The target was an HTH hxlR-type domain-containing protein from a Candidatus Aenigmatarchaeota archaeon, possibly a single domain of it. The site lay across its helices and extended onto neighbouring strands and a loop. The binder was an antibody Fv, numbered sequentially along each chain.

Target sequence: MRSESSKLISKMARIFGNETSLKIILSLENGKKYSFNDLKKICNACSPSVNYSLIVLLKNGVVKRIEVSGKTKRVYYELTDYGKECLKIIKKFFSIHKIR

Starting design: VH: QVQLVQSGAEVKKPGSSVKVSCKASGGIFTDYAISWVRQAPGQGLEWMGGIDLFDGTTNYAQKFQGRVTITADESTSTAYMELSSLRSEDTAVYYCARNLGAVPEENFWGQGTLVTVSS VL: DIQMTQSPSSLSASVGDRVTITCRASQSVDVMLNWYQQKPGKAPKLLIYAADSLQSGVPSRFSGSGSGTDFTLTISSLQPEDFATYYCQQFLNGIATFGQGTKVEIK

Here is the predicted structure of the unmutated complex.
Amino acid sequence: MRSESSKLISKMARIFGNETSLKIILSLENGKKYSFNDLKKICNACSPSVNYSLIVLLKNGVVKRIEVSGKTKRVYYELTDYGKECLKIIKKFFSIHKIR
Amino acid sequence: QVQLVQSGAEVKKPGSSVKVSCKASGGIFTDYAISWVRQAPGQGLEWMGGIDLFDGTTNYAQKFQGRVTITADESTSTAYMELSSLRSEDTAVYYCARNLGAVPEENFWGQGTLVTVSS
Amino acid sequence: DIQMTQSPSSLSASVGDRVTITCRASQSVDVMLNWYQQKPGKAPKLLIYAADSLQSGVPSRFSGSGSGTDFTLTISSLQPEDFATYYCQQFLNGIATFGQGTKVEIK
Repeated sequence: MRSESSKLISKMARIFGNETSLKIILSLENGKKYSFNDLKKICNACSPSVNYSLIVLLKNGVVKRIEVSGKTKRVYYELTDYGKECLKIIKKFFSIHKIR
Repeated sequence: QVQLVQSGAEVKKPGSSVKVSCKASGGIFTDYAISWVRQAPGQGLEWMGGIDLFDGTTNYAQKFQGRVTITADESTSTAYMELSSLRSEDTAVYYCARNLGAVPEENFWGQGTLVTVSS
Repeated sequence: DIQMTQSPSSLSASVGDRVTITCRASQSVDVMLNWYQQKPGKAPKLLIYAADSLQSGVPSRFSGSGSGTDFTLTISSLQPEDFATYYCQQFLNGIATFGQGTKVEIK
């Protein structure tokens, strides 16, 4: 019981305790898909920060990696269904502080 | 399919410089970073530094700071590593590698370039 | 720079053996750790990324575990093609550091 609650607290801290992670979740709203370099621009963040956040979000099931076939393989990221729920939590927090 | 093709083997004298090239093909050149890793005979892998191809940001291992310069030319899809003030201890195979620290995009290595430093 | 220490430096094993290689970081690297295989005269090949994620095309007998400072690569049933040198590599903060390597030999 306590162990299960402790695991959820740790997961929550991993997902929401990082500014770049929050910006990535927000940027992917409404079914948007972005490449690694798109996310660097949107988040105004360096490659190490985006790398860290993407790995954390992937491992926690918040985002998924999409390969688009073609002459040149392209990789994009989008929210999972779980990630959409994480976005709702962020939006709820914004609404408590009267931000949109 | 991404390929990294490096320049040929070189023999250098102590005190000189070497510049190794790494040409990328089969992908979008600026999507990822290029790292340079060397391996002296019978020794392990040693990261020298890397360049983020999107914004040109470089990082260098402390050991090589001041001696190594990593650059890239987008027009030719080629990255370069220049090592100055060569010593015999710099004799090694030099590899370029894509995305040694990136999110799980494909991780590719060049074929390696032998640089021999002898008096 | 973060130091990575592998153990053991070498080991001898038979086909079918379970092999375990460990890697320790001088400070936490979270899950930002890769494992590579290198055969003589060849460039390294990525096996495991981000501590425990199997790279596409890598056999399922390879697995990784750990976070923070202590990491493990396991080969559940060693095959003839698995005799090679294995390296861990951290990638926290855009800087890469390799362990010294572990040579896996037959017999």

All structures and effects on binding were computed from models of the interface, and none was measured. Each design was built from and compared with the reference, the best design up to that point.

## Design 1

With light-chain M32A, the predicted interaction suffered greatly. In CDR-L1, M32 had packed against target Y52 and I55, and the variant could not be placed confidently. Alanine was probably too short to cover this hydrophobic patch.

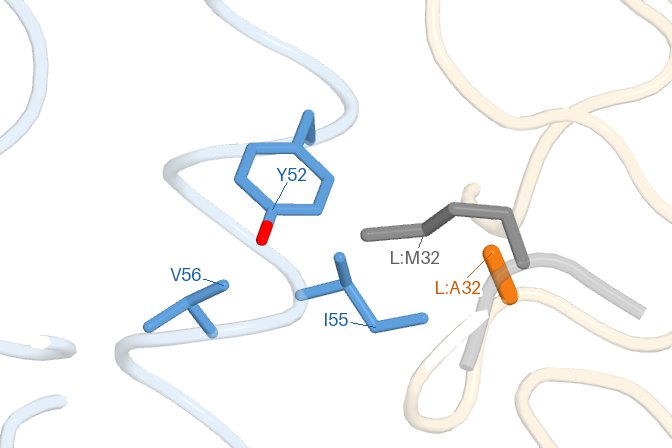
Light-chain M32A near target Y52, I55 and V56, with the old side chain in gray, the new one in orange and target residues in blue. Throughout, dashed lines are the polar contacts of just the one model drawn; only those that persist from model to model count as bonds in the text.

## Design 2

As for heavy-chain E105N, the binder was predicted to bind far worse. E105, in CDR-H3, had rested against target V75, whereas the variant had no reliable pose. A shorter polar side chain may have suited that nonpolar contact poorly.

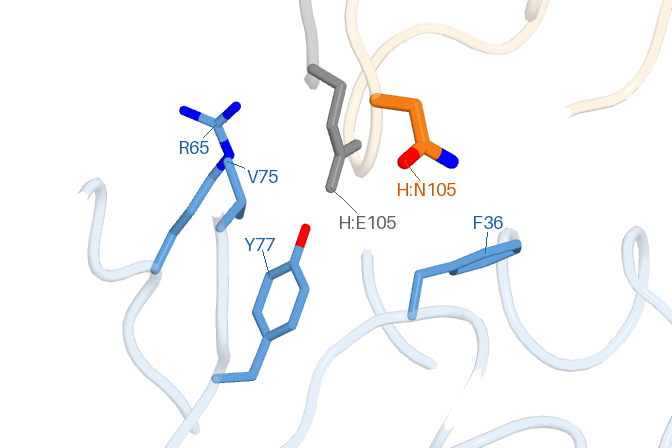
Heavy-chain E105N near target F36, R65, V75 and Y77.

## Design 3

Heavy-chain E105M was scored against the reference, and its predicted binding was better. Methionine gave up the contact with target V75 and only grazed target R65, but heavy-chain V103 gained packing on target I55, as did light-chain A50 on target K59. Asparagine had also removed the charge, so methionine's length or nonpolar character probably mattered. This became the reference.

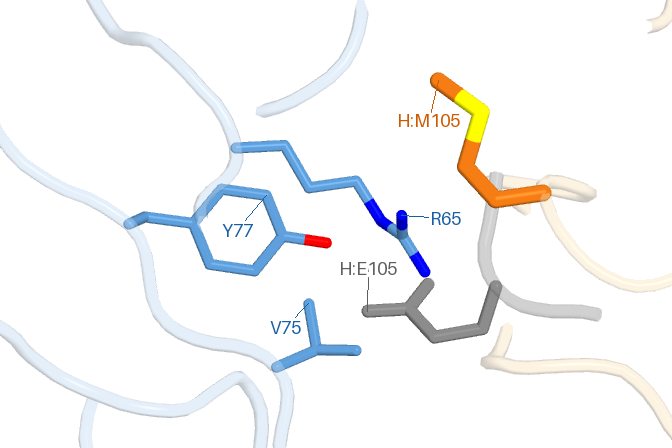
Heavy-chain E105M near target R65, V75 and Y77.

## Design 4

The affinity of heavy-chain F54Y/G101Y was estimated to be higher than the reference's. In CDR-H2, Y54 kept phenylalanine's packing against target N37 and K41. In CDR-H3, where glycine had only brushed target N51, Y101 lay against target F36, S47 and N51, although light-chain A50 lost its packing on target K59. Tyrosine plausibly suited this mixed aromatic and polar surface, but neither substitution was tested alone. Both were carried forward.

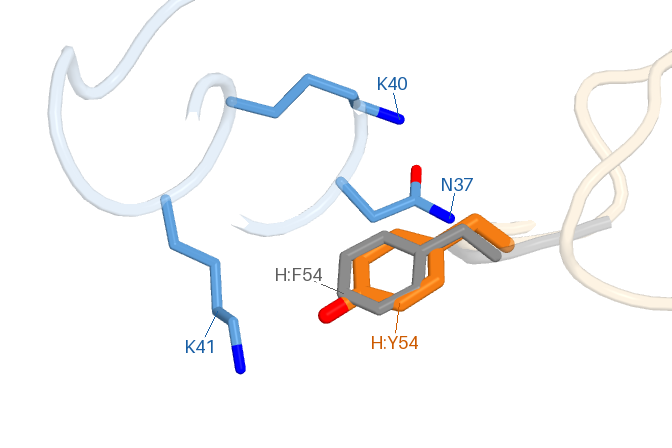
Heavy-chain F54Y near target N37, K40 and K41.

## Design 5

With light-chain D30G/A50L, the modelled interaction deteriorated sharply, and no dependable pose emerged. D30, in CDR-L1, had formed a salt bridge with target R14 and both hydrogen-bonded to and packed on target Y52. The backbone of A50, in CDR-L2, had hydrogen-bonded to target K59. Loss of the acid, crowding by leucine, or both could have been responsible.

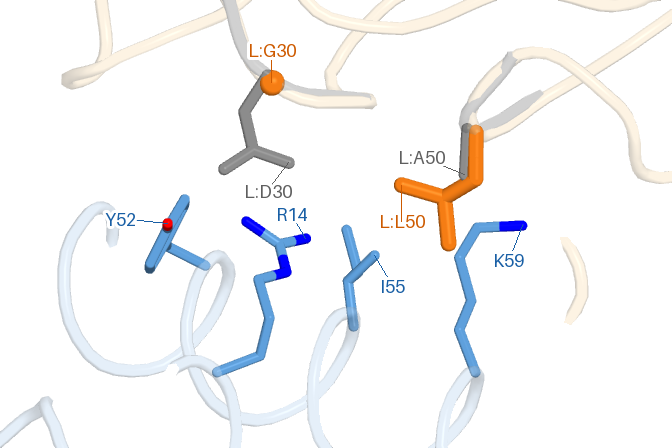
Light-chain D30G/A50L, laid onto the earlier design's pose, near target R14, Y52, I55 and K59.

## Design 6

Light-chain V31F left the binder with about the same predicted binding. Valine, in CDR-L1, had packed only on target K59, while phenylalanine also reached target R14, Y52, I55 and V56. However, light-chain S53 lost its hydrogen bond to target K59, perhaps offsetting the wider packing. The reference was retained.

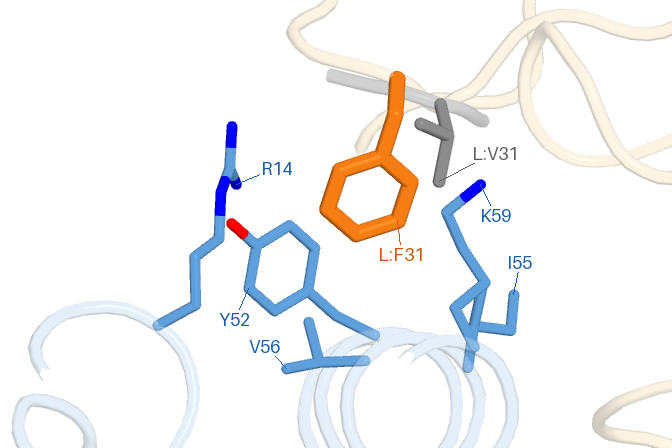
Light-chain V31F near target R14, Y52, I55, V56 and K59.

## Design 7

Heavy-chain I28D/A102W was judged to bind worse in the model. I28, in CDR-H1, had packed on target T72 and R74, but aspartate scarcely reached R74. A102, in CDR-H3, had made a backbone hydrogen bond to target N51 and packed on target L54 and Y77, whereas tryptophan only skimmed target S47 and N51. Heavy-chain Y101 also lost its packing on those two residues. Tryptophan may have displaced the loop, though the substitutions were not separated.

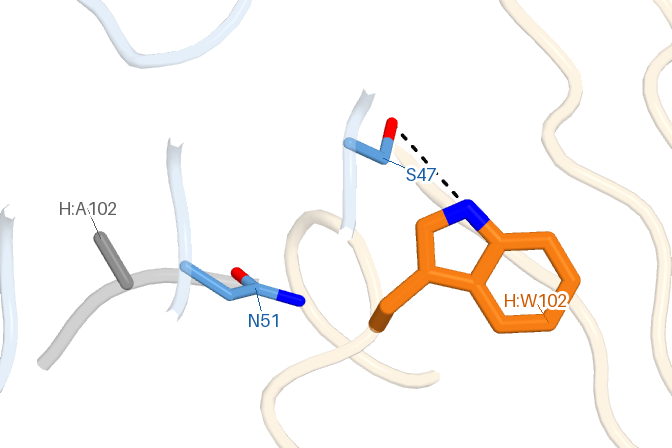
Heavy-chain A102W near target S47 and N51, with the old binder laid onto the new pose.

## Design 8

For heavy-chain D52T/light-chain D52S, estimated affinity was far below the reference's. Heavy-chain D52, in CDR-H2, had made a salt bridge with target K40 and a hydrogen bond to target S47, and threonine hardly met either. In CDR-L2, light-chain D52 had formed a salt bridge with target K59, which serine replaced with a hydrogen bond. Heavy-chain Y101 again came away from target S47 and N51. Losing two charge pairs together was probably costly.

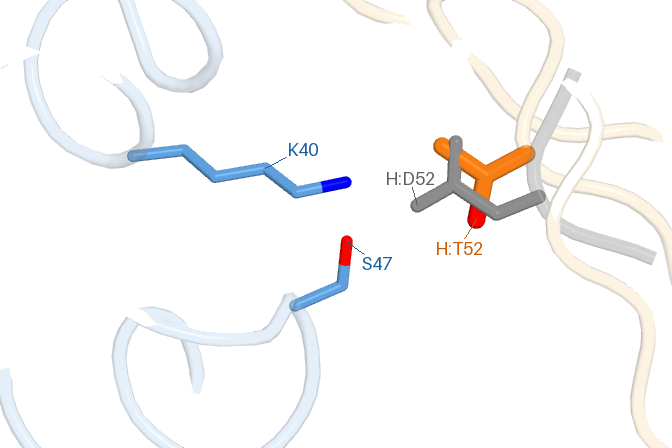
Heavy-chain D52T near target K40 and S47.

## Design 9

With heavy-chain D52A alone, the predicted interaction suffered. Alanine replaced the bonds to target K40 and S47 with no steady contact. Heavy-chain I28 also lost its packing on target R74, and heavy-chain E106 its salt bridge with target K73. This showed that the aspartate mattered in its own right, probably as an anchor for the heavy chain.

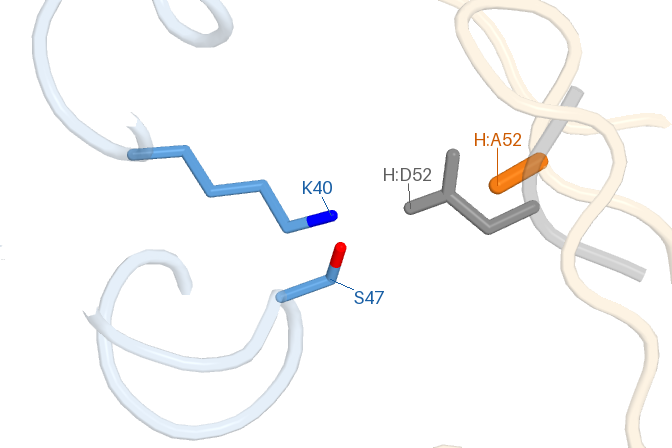
Heavy-chain D52A near target K40 and S47.

## Design 10

As for heavy-chain T57G, the binder was expected to bind about as well as before. Neither residue at this CDR-H2 position held a steady contact with the target, which likely explained the tolerance. Heavy-chain M105 gained packing on target R65, but the reference stayed unchanged.

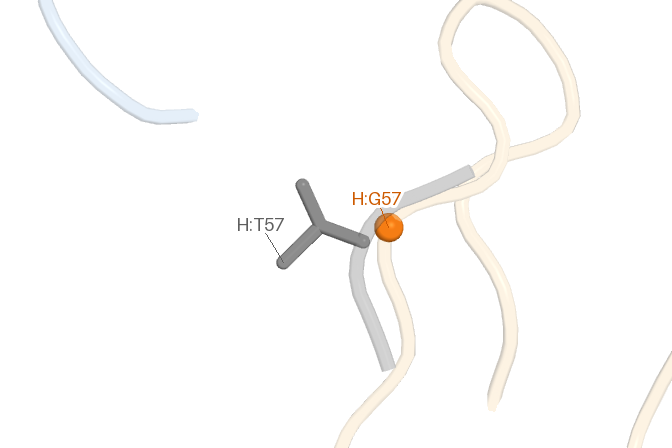
Heavy-chain T57G, with no target residue close enough to be drawn.

## Design 11

Heavy-chain Y101R/light-chain G94R was compared with the reference, and its predicted binding was far worse. Y101 had covered target F36, S47 and N51, while G94, in CDR-L3, had just grazed target P48. The variant's pose was too uncertain to interpret. Losing the ring and adding positive charge against a basic site were both plausible causes.

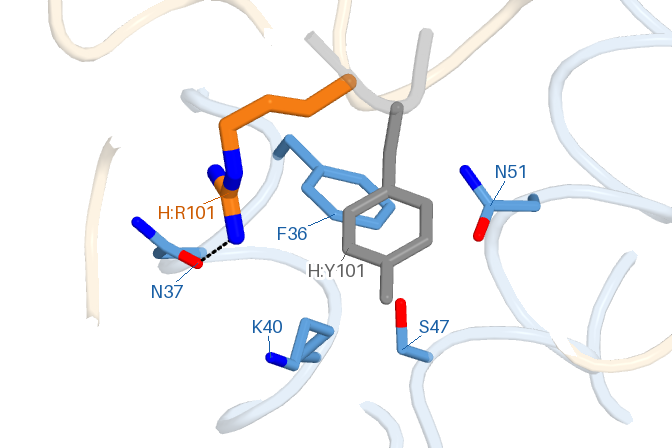
Heavy-chain Y101R near target F36, N37, K40, S47 and N51.

## Design 12

The affinity of heavy-chain D55W was estimated to be much lower than the reference's. D55, in CDR-H2, had formed a salt bridge with target K40, against which tryptophan merely packed. Salt bridges from heavy-chain D31 to target R74 and from heavy-chain E106 to target K73 also disappeared. Bulk apparently could not stand in for charge here.

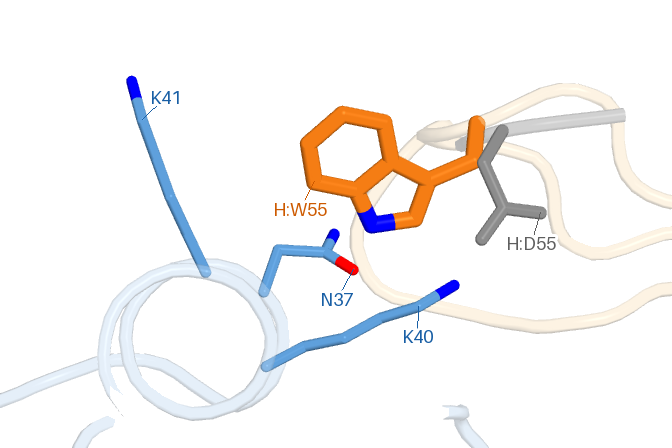
Heavy-chain D55W near target N37, K40 and K41.

## Design 13

With heavy-chain T30H/light-chain D30W, the computed interaction weakened. In CDR-H1, threonine's backbone hydrogen bond to target N37 gave way to a marginal contact. Tryptophan packed on target R14, Y52, I55 and V56, but lacked aspartate's salt bridge to R14 and hydrogen bond to Y52. The extra packing seemingly failed to repay the lost polar bonds, though each substitution's share was unknown.

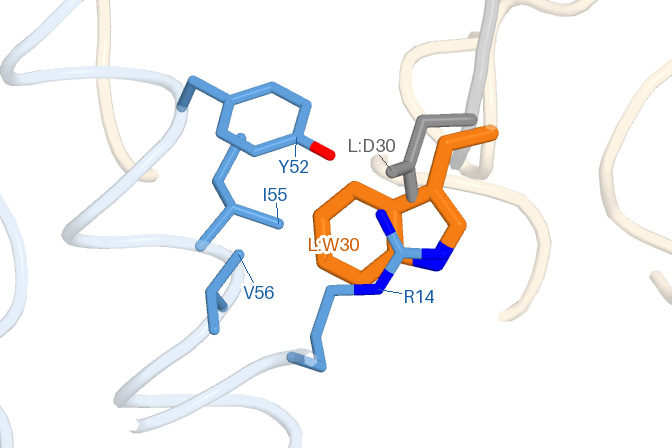
Light-chain D30W near target R14, Y52, I55 and V56.

## Design 14

As for heavy-chain L100M, the binder was predicted to bind better. Leucine, in CDR-H3, had made only faint contact with target R65 and V75, whereas methionine packed against V75. Its longer, unbranched side chain probably reached the valine more easily. This became the reference.

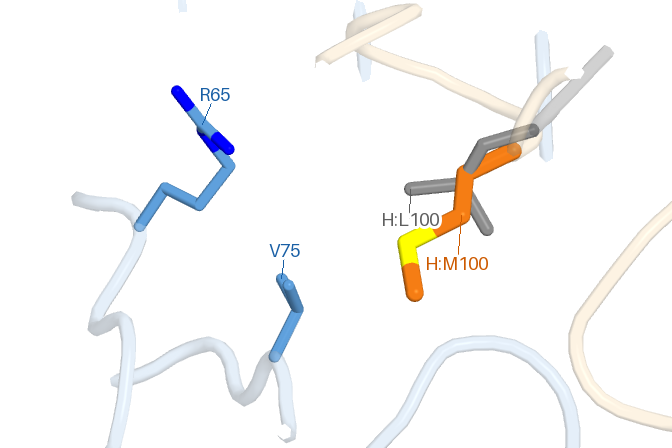
Heavy-chain L100M near target R65 and V75.

## Design 15

Heavy-chain A102Y was judged worse than the reference in predicted binding. Tyrosine kept the backbone hydrogen bond to target N51 and exchanged packing on target L54 for target F36, V75 and Y77. Heavy-chain Y101 traded its packing on target N51 for a backbone hydrogen bond. Heavy-chain I28 lost its packing on target R74, and heavy-chain Y54 its hydrogen bond to target K41. As suspected with tryptophan, a large ring here seemed to unsettle other contacts.

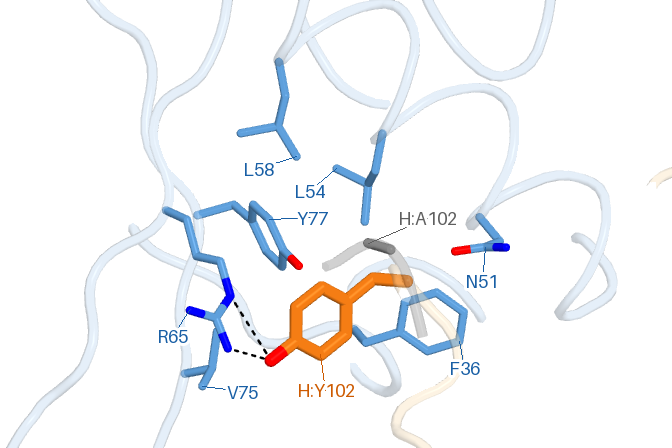
Heavy-chain A102Y near target F36, N51, L54, L58, R65, V75 and Y77.

## Final design

The best design was design 14, carrying heavy-chain F54Y/L100M/G101Y/E105M and the original light chain. It was predicted to bind far better than the start, with moderate confidence in the modelled interface.

Final sequence: VH: QVQLVQSGAEVKKPGSSVKVSCKASGGIFTDYAISWVRQAPGQGLEWMGGIDLYDGTTNYAQKFQGRVTITADESTSTAYMELSSLRSEDTAVYYCARNMYAVPMENFWGQGTLVTVSS VL: DIQMTQSPSSLSASVGDRVTITCRASQSVDVMLNWYQQKPGKAPKLLIYAADSLQSGVPSRFSGSGSGTDFTLTISSLQPEDFATYYCQQFLNGIATFGQGTKVEIK

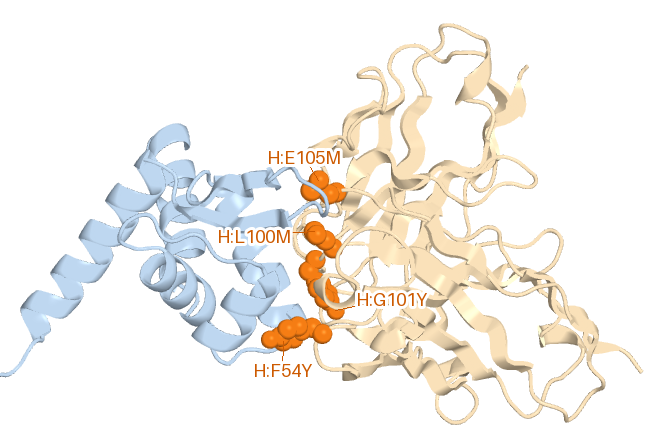
The final complex, with the target in pale blue, the binder in pale orange and side chains differing from the start as orange spheres.

## What the target wanted

The predictions favored acids facing the target's basic residues, most clearly heavy-chain D52 and D55 at target K40. Light-chain D30 at target R14 and light-chain D52 at target K59 fitted the pattern, but were only changed alongside other residues. Heavy-chain D31 and E106 paired with target R74 and K73 and went untested.

For packing, the predictions favored methionine at light-chain 32 against target Y52 and I55, at heavy-chain 100 against target V75, and at heavy-chain 105 beside target R65 and E67. Tyrosines at heavy-chain 54 and 101 were favored as a pair, meeting target N37 and K41, and target F36, S47 and N51, respectively. Heavy-chain 102 did best as a small alanine, with its backbone bonded to target N51.

The predictions argued against removing the paired acids, shortening light-chain M32, or placing asparagine at heavy-chain 105 or large rings at heavy-chain 102. Added arginines were disfavored in the one pair tried. Touching more of the target was not enough when existing polar bonds were lost.